# Questions at the Interface: Fitting an Antibody Fv to a NolW-like Domain

The target is a NolW-like domain-containing protein from Pseudomonadota.

Target sequence: MKRLFLPVLLLLPLSSQAAETVTITAEQWARPRTAEAVLAFPGLGPLLEEFERAPDSRIVIRHGGDDEAVLWVEELRSWLVALGVPAARIRLQADLATAEHVLLDARARGSEP

Starting Fv, VH and then VL, each numbered sequentially from its own first residue: VH: QVQLVQSGAEVKKPGSSVKVSCKASGGTFSIGLVSWVRQAPGQGLEWMGWIVSANGYANYAQKFQGRVIITADESSNTAYMELNSLKSEDTAVYYCAKHREMTPGGERPGLELGLDIWGQGTMVTVSS VL: DIVLTQTPLSLPVSLGDQASISCRSSQSLLQDNGNNALHWYLQKPGQSPKLLIYKGSDRASGVPDRFSGSGSGTDFTLKISRVEAEDLGVYFCSQGLRIFGLTFGAGTKLELK

Co-folded model of the target and the binder:
Amino acid sequence: MKRLFLPVLLLLPLSSQAAETVTITAEQWARPRTAEAVLAFPGLGPLLEEFERAPDSRIVIRHGGDDEAVLWVEELRSWLVALGVPAARIRLQADLATAEHVLLDARARGSEP
Amino acid sequence: QVQLVQSGAEVKKPGSSVKVSCKASGGTFSIGLVSWVRQAPGQGLEWMGWIVSANGYANYAQKFQGRVIITADESSNTAYMELNSLKSEDTAVYYCAKHREMTPGGERPGLELGLDIWGQGTMVTVSS
Amino acid sequence: DIVLTQTPLSLPVSLGDQASISCRSSQSLLQDNGNNALHWYLQKPGQSPKLLIYKGSDRASGVPDRFSGSGSGTDFTLKISRVEAEDLGVYFCSQGLRIFGLTFGAGTKLELK
């Protein structure tokens, strides 16, 4: 007889959650990079899928501030552009103290720092 | 040179399922990034989805979401496409195709989404 | 979804003719790296499709230089400078702007008059 108010419950958990943060370690980045290898970084595919569903979002890449880290993330940005992410929707933040990894997430435009 | 060899033709009844295999041969590397594309008789090409073979992450065209399952087995260099709840309009040739990827030999990073290597196709006929 | 419109749908030719096939996209296919995510395939009778042109204008390995691709953004053209018998078949354009939602044009049948 009765159908529950399912849409309200599903909306709250999904719409209030940021995408899972993707971590790419220096060790992972050190292996040979092909299109398959980049897409195989844990969590990157799902992150890009969620980004695709949210047209007002940006990919934020947090990284270390040294010259080597900058070269690393410029190449990573190039991969994202090749995967169809508009450059204007990618933001780099040199706010990590380490060069041992980079962090990626997808953020709604109004929720960025 | 890599070749994609697909399983043989199948005749199926409506409501059943089909699972087509696609094996990479002629090399020692993984099957890679693979799409499945179908072509009904006398019709054009229709993309169904793709898979990252290394970790099994798959994405599907909206039309097939919920009916198609794409998987890969790295140990045998084989990708699979399973289509469930078959209907007569699913009668088609099903192709696997490997995405064109940048080679590591000094080229700039990039993914090229053209489908470079195609299997020979698998005819699936759905009739009562 | 990105819609690709090919014209003409049928192109009768004599051997030695120049042939020209148009593909128009509902959205720009120009990525921020300067690449157009537009590809051309030939499917000969009874065969699998074969990649001819990728990124709008780059010939795939083994493709004769009588095939050329041009255009950018939303309008693309495939030209065959001198049609040979082995060129007969159906030509498809395809887009891969993003890793989600690849699409094909309806095809252009190149056939003898």
């Amino acid at each position: 007889m009765k159908r529950l108010f399912l849409p309200v419950l599903l909306l709250l958990p999904l719409s209030s959650q940021a995408a899972e943060t993707v971590t790419i370690t220096a060790e992972q980045w050190a292996r040979p990079r092909t299109a398959e290898a980049v897409l195989a970084f844990p969590g990157l595919g799902p992150l890009l899928e969620e980004f695709e569903r949210a047209p007002d979002s940006r990919i934020v890449i947090r990284h270390g501030g040294d010259d080597e880290a900058v070269l690393w993330v410029e190449e990573l940005r190039s991969w994202l552009v090749a995967l169809g992410v508009p450059a204007a929707r990618i933001r780099l933040q040199a706010d990590l103290a380490t060069a041992e990894h980079v962090l990626l997430d997808a953020r709604a435009r109004g929720s960025e720092p | 040179q890599v070749q994609l060899v697909q399983s043989g033709a199948e005749v199926k009844k409506p409501g059943s399922s089909v699972k087509v295999s696609c094996k990479a041969s002629g090399g020692t590397f993984s099957i890679g990034l693979v799409s499945w594309v179908r072509q009904a008789p006398g019709q054009g090409l229709e993309w169904m989805g793709w898979i990252v073979s290394a970790n099994g992450y798959a994405n599907y065209a909206q039309k097939f979401q919920g009916r198609v399952i794409i998987t890969a087995d790295e140990s045998s260099n084989t990708a699979y496409m399973e289509l469930n709840s078959l209907k007569s309009e699913d009668t088609a040739v099903y192709y696997c195709a490997k995405h064109r990827e940048m080679t590591p030999g000094g080229e700039r990073p990039g993914l090229e989404l053209g489908l470079d290597i195609w299997g020979q196709g698998t005819m699936v006929t759905v009739s009562s | 979804d990105i819609v690709l419109t090919q014209t003409p749908l049928s192109l009768p030719v004599s051997l030695g003719d120049q042939a020209s096939i148009s593909c128009r996209s509902s959205q720009s296919l120009l990525q921020d790296n300067g690449n157009n995510a537009l590809h051309w395939y030939l499917q000969k009778p009874g065969q699998s499709p074969k990649l001819l042109i990728y990124k709008g204008s780059d010939r795939a390995s083994g493709v004769p230089d009588r095939f050329s691709g041009s255009g950018s953004g939303t309008d693309f053209t495939l030209k065959i400078s001198r049609v040979e018998a082995e060129d007969l078949g159906v030509y498809f354009c395809s887009q891969g702007l993003r890793i989600f939602g690849l699409t094909f044009g309806a095809g252009t049948k190149l056939e003898l008059k």

Everything below, structures and binding effects alike, is computed; nothing has been measured in a laboratory.

## 1. Two VL loop residues and a VH neighbour

Problem: The starting design is the current lead. In VL, Gln31 hydrogen-bonds through its side chain to the backbone of target Ala82, and Asp32 does the same to Ala87, which it also packs against. In VH, Ala54 uses its own backbone to hydrogen-bond target Glu36. The substitutions are VH alanine 54 to asparagine, VL glutamine 31 to isoleucine and VL aspartate 32 to isoleucine. Can greasy side chains serve where polar ones sit?

Solution: The variant comes out far behind in the prediction, and the lead stays. The model settles on no trustworthy placement, so there are no new contacts to read. A likely reason is that isoleucine's side chain cannot form hydrogen bonds, leaving two backbone partners on the target unanswered.

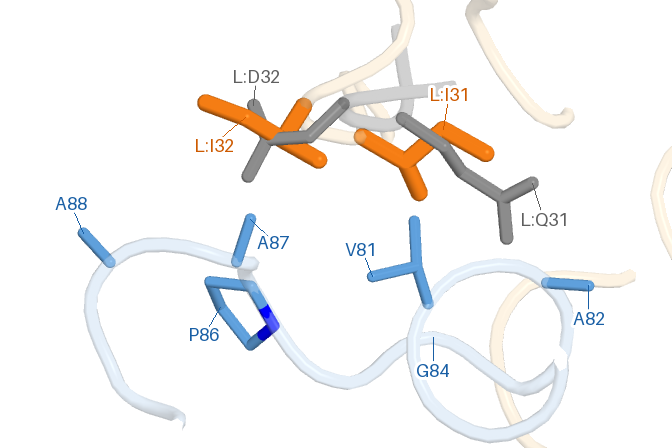
VL glutamine 31 to isoleucine and aspartate 32 to isoleucine, with old side chains in gray, new ones in orange and target residues, including Val81, Ala82 and Ala87, in blue. Dashes in these pictures mark polar contacts in a single prediction; a bond that most other predictions lack is treated as absent in the text.

## 2. A charge in CDR-H1, a smaller change in CDR-L1

Problem: VH Leu33 packs against target Leu39. VL Asp32 holds the backbone of Ala87, while VL Leu97 only grazes Leu83 and Gly84. The substitutions are VH leucine 33 to lysine, VL aspartate 32 to valine and VL leucine 97 to arginine. What happens when a charge replaces grease in two places and grease replaces a charge in a third?

Solution: Again the modelled interaction gets much weaker, and the lead is unchanged. No dependable pose emerges. Valine, like isoleucine, has no side-chain group to hydrogen-bond Ala87, which may contribute, though the three changes cannot be separated.

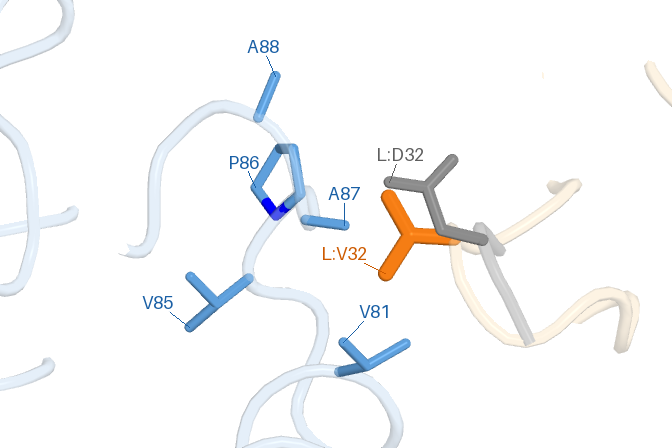
VL aspartate 32 to valine, the variant laid onto the earlier design's pose, near target Val81, Ala87 and Ala88.

## 3. Small for large, large for small

Problem: VH Val52 packs on target Leu39 and Ala40, VH Pro109 packs on Trp79, and VH Gly110 lightly touches Trp79 and Ala82. The substitutions are VH valine 52 to alanine, VH proline 109 to tryptophan and VH glycine 110 to alanine. Can a big aromatic ring against Trp79 make up for a trimmed CDR-H2?

Solution: Not in this combination, which falls far behind; the lead is kept. Trp109 still packs on Trp79, but Ala52 merely grazes Glu36, Ala110 makes no steady contact, and VH Ala54 loses its packing on Glu36. The smaller alanine probably leaves Leu39 and Ala40 less well covered.

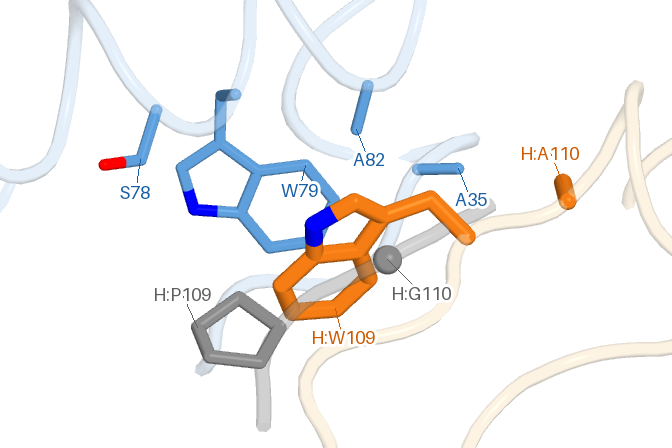
VH proline 109 to tryptophan and glycine 110 to alanine, the old binder laid onto the new pose, near target Trp79 and Ala82.

## 4. Conservative swaps

Problem: VH Val52 packs on Leu39 and Ala40, VH Glu101 sits near the like-charged target Glu36, and VL Asp32 bonds to the backbone of Ala87. The substitutions are VH valine 52 to isoleucine, VH glutamate 101 to tyrosine and VL aspartate 32 to asparagine. Two of these look gentle, and the third removes a repulsion. Should the design tolerate them?

Solution: The prediction puts this variant far behind too, so nothing is carried forward. The model gives no reliable arrangement of the new side chains. Asparagine can still hydrogen-bond and isoleucine is still greasy, so simple chemistry does not explain the size of the drop.

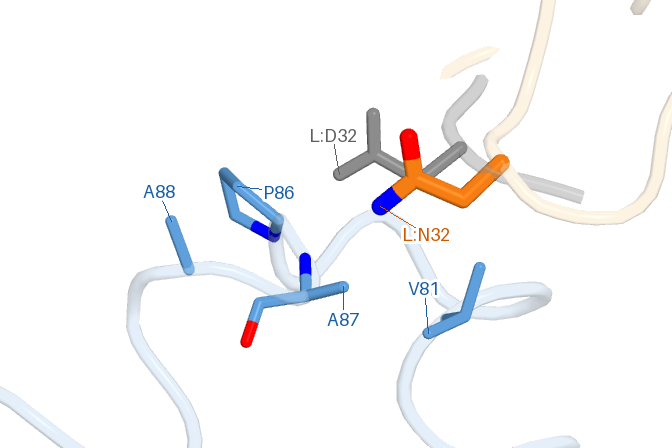
VL aspartate 32 to asparagine, near target Val81, Ala87 and Ala88.

## 5. The arginine facing Glu52

Problem: VL Arg98 forms a salt bridge with target Glu52 and packs on Gly84. VH Val52 covers Leu39 and Ala40, and VH Gly110 makes only light contact. The substitutions are VH valine 52 to tyrosine, VH glycine 110 to valine and VL arginine 98 to histidine. Is histidine a good enough stand-in for arginine?

Solution: This set ranks far behind the lead, which remains in place. No pose can be trusted here. Histidine is shorter than arginine and often uncharged, so a weakened pairing with Glu52 is a reasonable suspicion, but the two VH changes may matter as much.

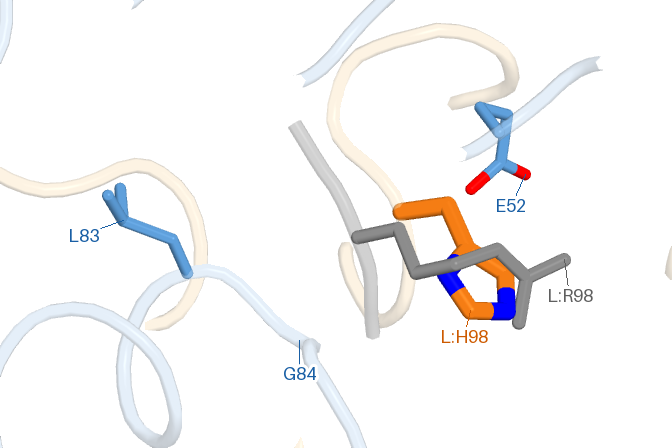
VL arginine 98 to histidine, the variant laid onto the earlier design's pose, near target Glu52, Leu83 and Gly84.

## 6. Trimming a tyrosine

Problem: VH Tyr57 does several jobs: its side chain hydrogen-bonds the backbone of target Gly45 and also Glu49, and it packs on Gly45 and Pro46. The substitutions are VH tyrosine 57 to threonine, VH leucine 33 to histidine and VL arginine 98 to methionine. Threonine keeps a hydroxyl; is that enough?

Solution: The modelled interaction is far weaker and the lead holds. The prediction does not commit to a binding arrangement. Threonine lacks tyrosine's reach and ring, and methionine cannot form a salt bridge, so both losses may count.

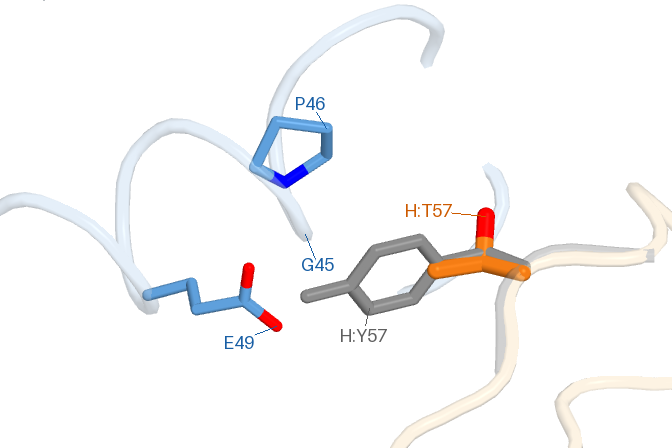
VH tyrosine 57 to threonine, the variant laid onto the earlier design's pose, near target Gly45, Pro46 and Glu49.

## 7. Adding a salt bridge

Problem: VH Gly32 barely reaches target Glu36, VH Leu33 packs on Leu39, and VL Ile99 packs on Leu83. The substitutions are VH glycine 32 to arginine, VH leucine 33 to phenylalanine and VL isoleucine 99 to leucine. Does a positive charge beside Glu36 improve matters?

Solution: The variant comes out behind, though less severely than those before it, and the lead stands. Arg32 does gain a salt bridge with Glu36, and Phe33 keeps Leu39. VL Leu99 shifts its packing from Leu83 to Leu39, while VL Arg98 loses its packing on Gly84. The gains and losses do not clearly account for the result; an extra salt bridge is evidently no guarantee.

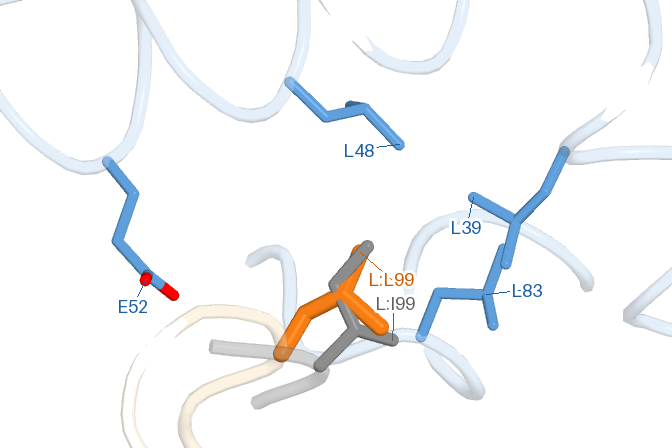
VL isoleucine 99 to leucine, near target Leu39, Glu52 and Leu83.

## 8. One hydroxyl more

Problem: VL Phe100 packs on target Leu48, Glu49 and Glu52. VH Ala54 makes its backbone bond to Glu36, and VH Glu101 sits near that same glutamate. The substitutions are VH alanine 54 to tyrosine, VH glutamate 101 to histidine and VL phenylalanine 100 to tyrosine. Do extra polar groups help?

Solution: The prediction places this set far behind, so the lead is unchanged. Yet the contacts look respectable: Tyr100 keeps its packing and adds a hydrogen bond to the backbone of Gly45, His101 bonds to Glu36, and Tyr54 reaches Arg31 and Ala40. Ala54's backbone bond to Glu36 is gone, but the contacts alone do not explain so large a fall.

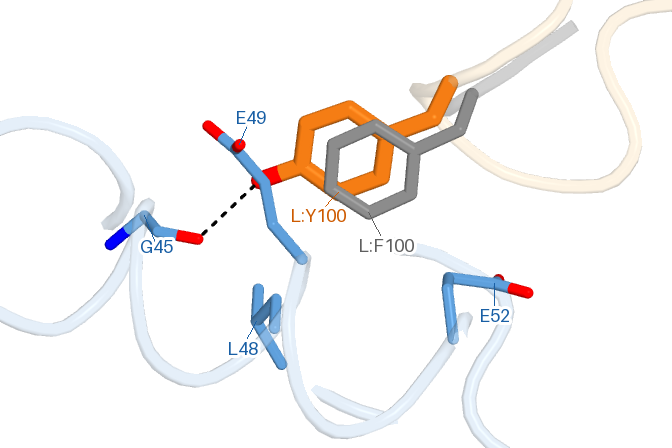
VL phenylalanine 100 to tyrosine, near target Gly45, Leu48, Glu49 and Glu52.

## 9. Rearranging CDR-L1

Problem: VL Gln31 bonds to the backbone of target Ala82. VL Ala37 and VH Gly114 have no steady contact with the target. The substitutions are VL glutamine 31 to asparagine, VL alanine 37 to tyrosine and VH glycine 114 to leucine. Can a silent position be put to work?

Solution: This variant comes out ahead, and all three substitutions carry forward into a new current lead. Asn31 now bonds to the backbone of Val81 and packs there, while Tyr37 bonds to the backbone of Ala82 and packs on it. Leu114 still touches nothing. Tyrosine's ring and hydroxyl plausibly add contact that alanine cannot, though the three changes share the credit.

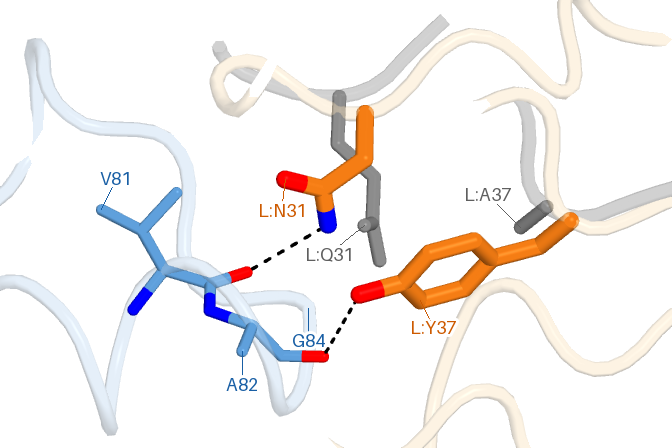
VL glutamine 31 to asparagine and alanine 37 to tyrosine, near target Val81, Ala82 and Gly84.

## 10. More bulk in three loops

Problem: In the new lead, VH Pro109 packs on target Ser78 and Trp79, VH Ala54 contacts Glu36, and VL Asp32 still holds Ala87. The substitutions are VH alanine 54 to leucine, VH proline 109 to tyrosine and VL aspartate 32 to methionine. Which counts for more, added bulk or the lost polar group?

Solution: The variant falls behind, and the lead is retained. Leu54 keeps the backbone bond and adds packing on Ala40; Tyr109 keeps both of its partners. Met32, however, only brushes Val81 and Ala87. The missing hydrogen bond at VL 32 is the likeliest weakness, since methionine's side chain is a poor substitute for a polar one.

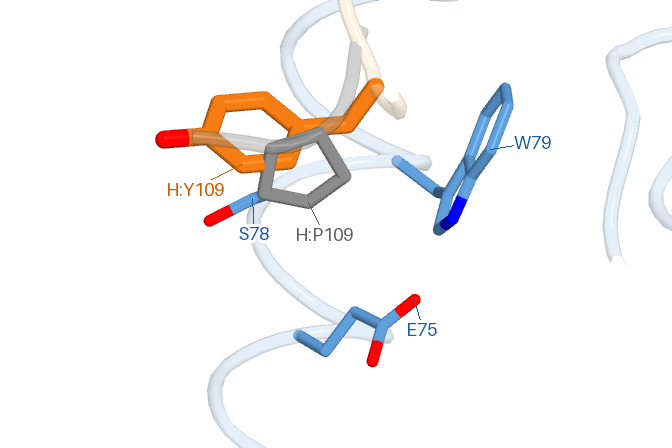
VH proline 109 to tyrosine, near target Glu75, Ser78 and Trp79.

## 11. Arginine in place of tyrosine

Problem: VH Tyr57 bonds to Gly45's backbone and to Glu49, and VL Asn31 bonds to Val81's backbone. VL Leu97 remains a light contact. The substitutions are VH tyrosine 57 to arginine, VL asparagine 31 to phenylalanine and VL leucine 97 to histidine. Might a positive charge suit Glu49 better than a hydroxyl?

Solution: Taken together, these changes leave the design far behind, and none is kept. The model cannot place the variant with confidence. Phenylalanine's side chain cannot replace Asn31's hydrogen bond, a plausible part of the loss; the effect of Arg57 cannot be isolated.

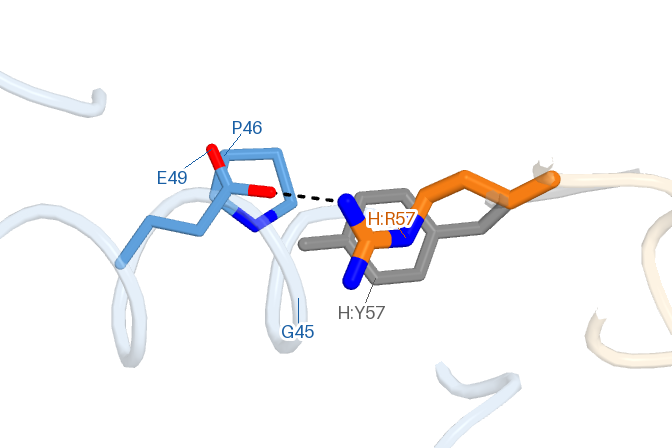
VH tyrosine 57 to arginine, near target Gly45, Pro46 and Glu49.

## 12. Testing the new tyrosine

Problem: VL Tyr37 bonds to and packs on target Ala82, VL Asp32 holds Ala87, and VH Leu111 packs on Ala35 and Leu83. The substitutions are VH leucine 111 to phenylalanine, VL aspartate 32 to serine and VL tyrosine 37 to leucine. Can leucine hold the ground that tyrosine has taken?

Solution: The modelled interaction gets weaker, so the lead stays as it is. Leu37 makes no steady contact, and Asn31 loses its bond to Val81. Ser32 keeps its bond to Ala87, and Phe111 even adds Ala82. The loss of Tyr37's polar and aromatic contact is a fair suspect.

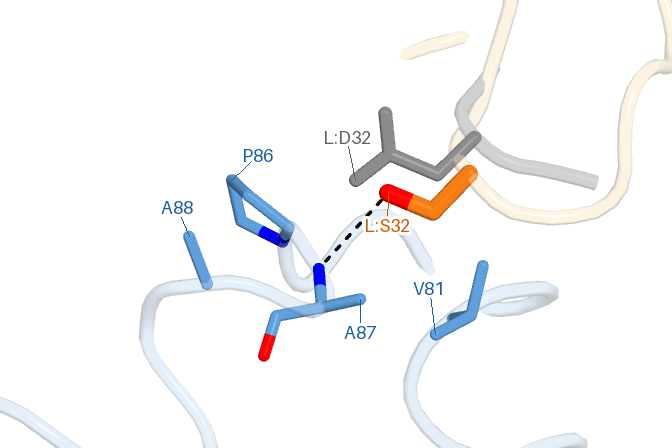
VL aspartate 32 to serine, near target Val81, Ala87 and Ala88.

## 13. Polar changes along CDR-H3

Problem: VH Leu111 packs on target Ala35 and Leu83, whereas VH His99 and Gly105 have no steady contact. The substitutions are VH histidine 99 to lysine, VH glycine 105 to arginine and VH leucine 111 to asparagine. Is it wise to give up a greasy contact?

Solution: Here the prediction comes out ahead, and all three substitutions join the lead. Asn111 and Lys99 touch nothing steadily, and Arg105 just grazes Pro32. The gains lie nearby: VH Glu107 forms a backbone-to-backbone hydrogen bond with Arg33 and packs on Thr34, and VH Glu112 packs on Ala35. These may offset the lost leucine contact, but no single substitution can be credited.

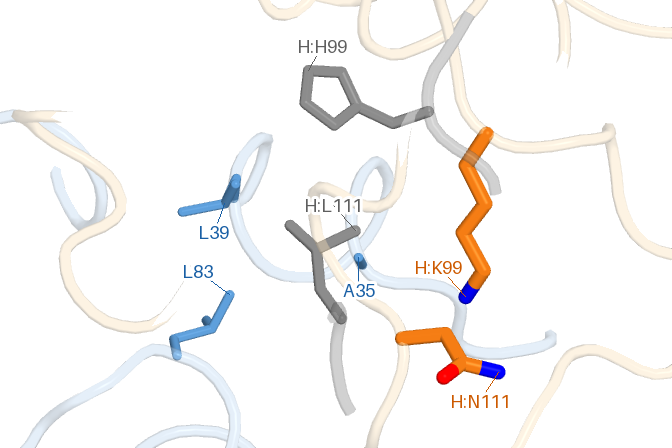
VH leucine 111 to asparagine and histidine 99 to lysine, near target Ala35, Leu39 and Leu83.

## 14. A negative charge beside Glu36

Problem: In the updated lead, VH Leu33 packs on target Glu36, VH Ser53 grazes it, and VH Tyr57 keeps its bonds to Gly45 and Glu49. The substitutions are VH leucine 33 to glutamate, VH serine 53 to glycine and VH tyrosine 57 to valine. How does this surface receive another acid?

Solution: Poorly, as a set: it comes out far behind, and the lead is untouched. No believable pose results. Glu33 would probably face repulsion from Glu36, and valine's side chain cannot make Tyr57's hydrogen bonds.

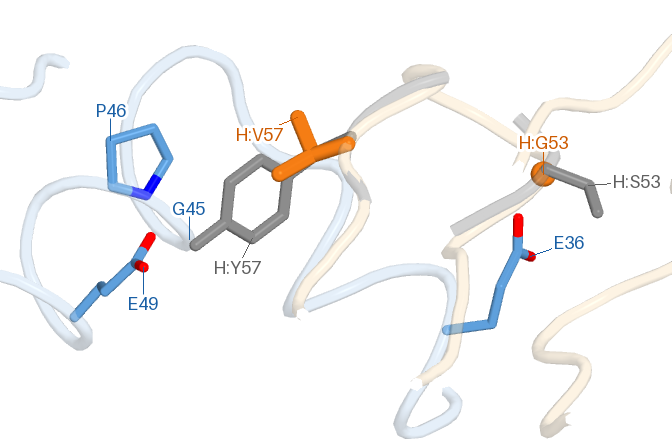
VH tyrosine 57 to valine and serine 53 to glycine, the variant laid onto the earlier design's pose, near target Glu36, Gly45 and Glu49.

## 15. Replacing the CDR-H3 glutamate

Problem: VH Glu107 pairs backbone-to-backbone with target Arg33, bonds through its side chain to the backbone of Ala35, and packs on Thr34 and Trp79. The substitutions are VH glutamate 107 to tyrosine, VH tyrosine 57 to isoleucine and VL aspartate 32 to serine. Can packing alone hold these sites?

Solution: The variant ranks far behind, and the lead does not change. Tyr107 keeps Thr34 and Trp79 but loses its hydrogen bonds; Ile57 merely grazes Leu39. Ser32 retains both contacts with Ala87. The likely cost is the lost hydrogen bonding at VH 57 and 107, in shares that cannot be told apart.

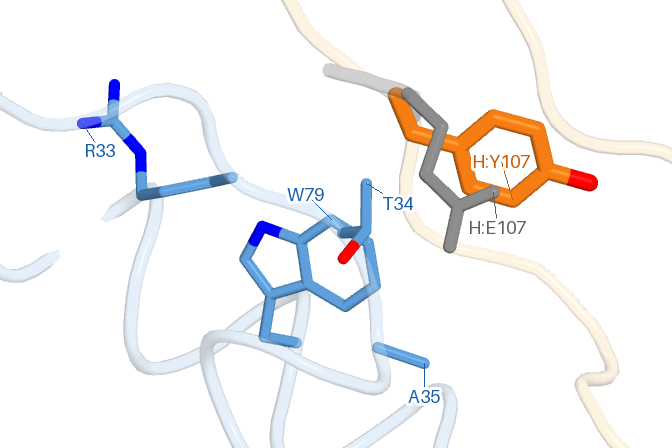
VH glutamate 107 to tyrosine, near target Arg33, Thr34, Ala35 and Trp79.

## The best design and what the target wants

The overall best is the lead formed in step 13, predicted to be far ahead of the starting design. It carries VH histidine 99 to lysine, glycine 105 to arginine, leucine 111 to asparagine and glycine 114 to leucine, with VL glutamine 31 to asparagine and alanine 37 to tyrosine.

Final Fv, VH and then VL: VH: QVQLVQSGAEVKKPGSSVKVSCKASGGTFSIGLVSWVRQAPGQGLEWMGWIVSANGYANYAQKFQGRVIITADESSNTAYMELNSLKSEDTAVYYCAKKREMTPRGERPGNELLLDIWGQGTMVTVSS VL: DIVLTQTPLSLPVSLGDQASISCRSSQSLLNDNGNNYLHWYLQKPGQSPKLLIYKGSDRASGVPDRFSGSGSGTDFTLKISRVEAEDLGVYFCSQGLRIFGLTFGAGTKLELK

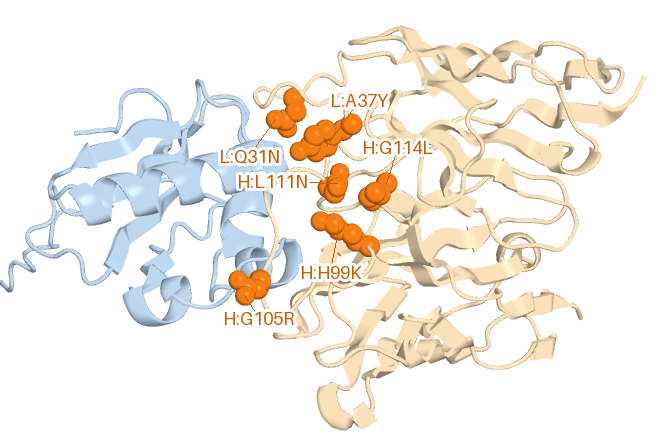
The whole final complex, with the target in pale blue, the binder in pale orange and the side chains that differ from the start as orange spheres.

The predictions favor a binder that combines snug packing with hydrogen bonds to the target's exposed backbone. At VH 57, tyrosine serves Gly45, Pro46 and Glu49 together; threonine, arginine, valine and isoleucine all appear in sets that fall far behind. At VL 32, a small polar side chain suits Ala87. Aspartate is the safest choice, serine keeps the contact, and greasy replacements look poor, although every change there came with others.

Asparagine at VL 31 and tyrosine at VL 37 reach the backbone of Val81 and Ala82. VL Arg98 offers a positive charge to Glu52, and VL Phe100 supplies aromatic packing beside it. On the VH side, a modest greasy residue at 52 fits Leu39 and Ala40, leucine at 33 remains the favored choice, and Pro109 rests on Trp79. Glu107 appears useful for its hydrogen bonds near Arg33 and Ala35.

What to avoid is a further acid near Glu36, or a greasy side chain where the target's backbone needs a polar partner. Added contacts deserve caution as well: a new salt bridge at VH 32 and a new hydrogen bond at VL 100 both appear in variants that come out behind. Since substitutions were tested in groups, these remain leanings rather than rules.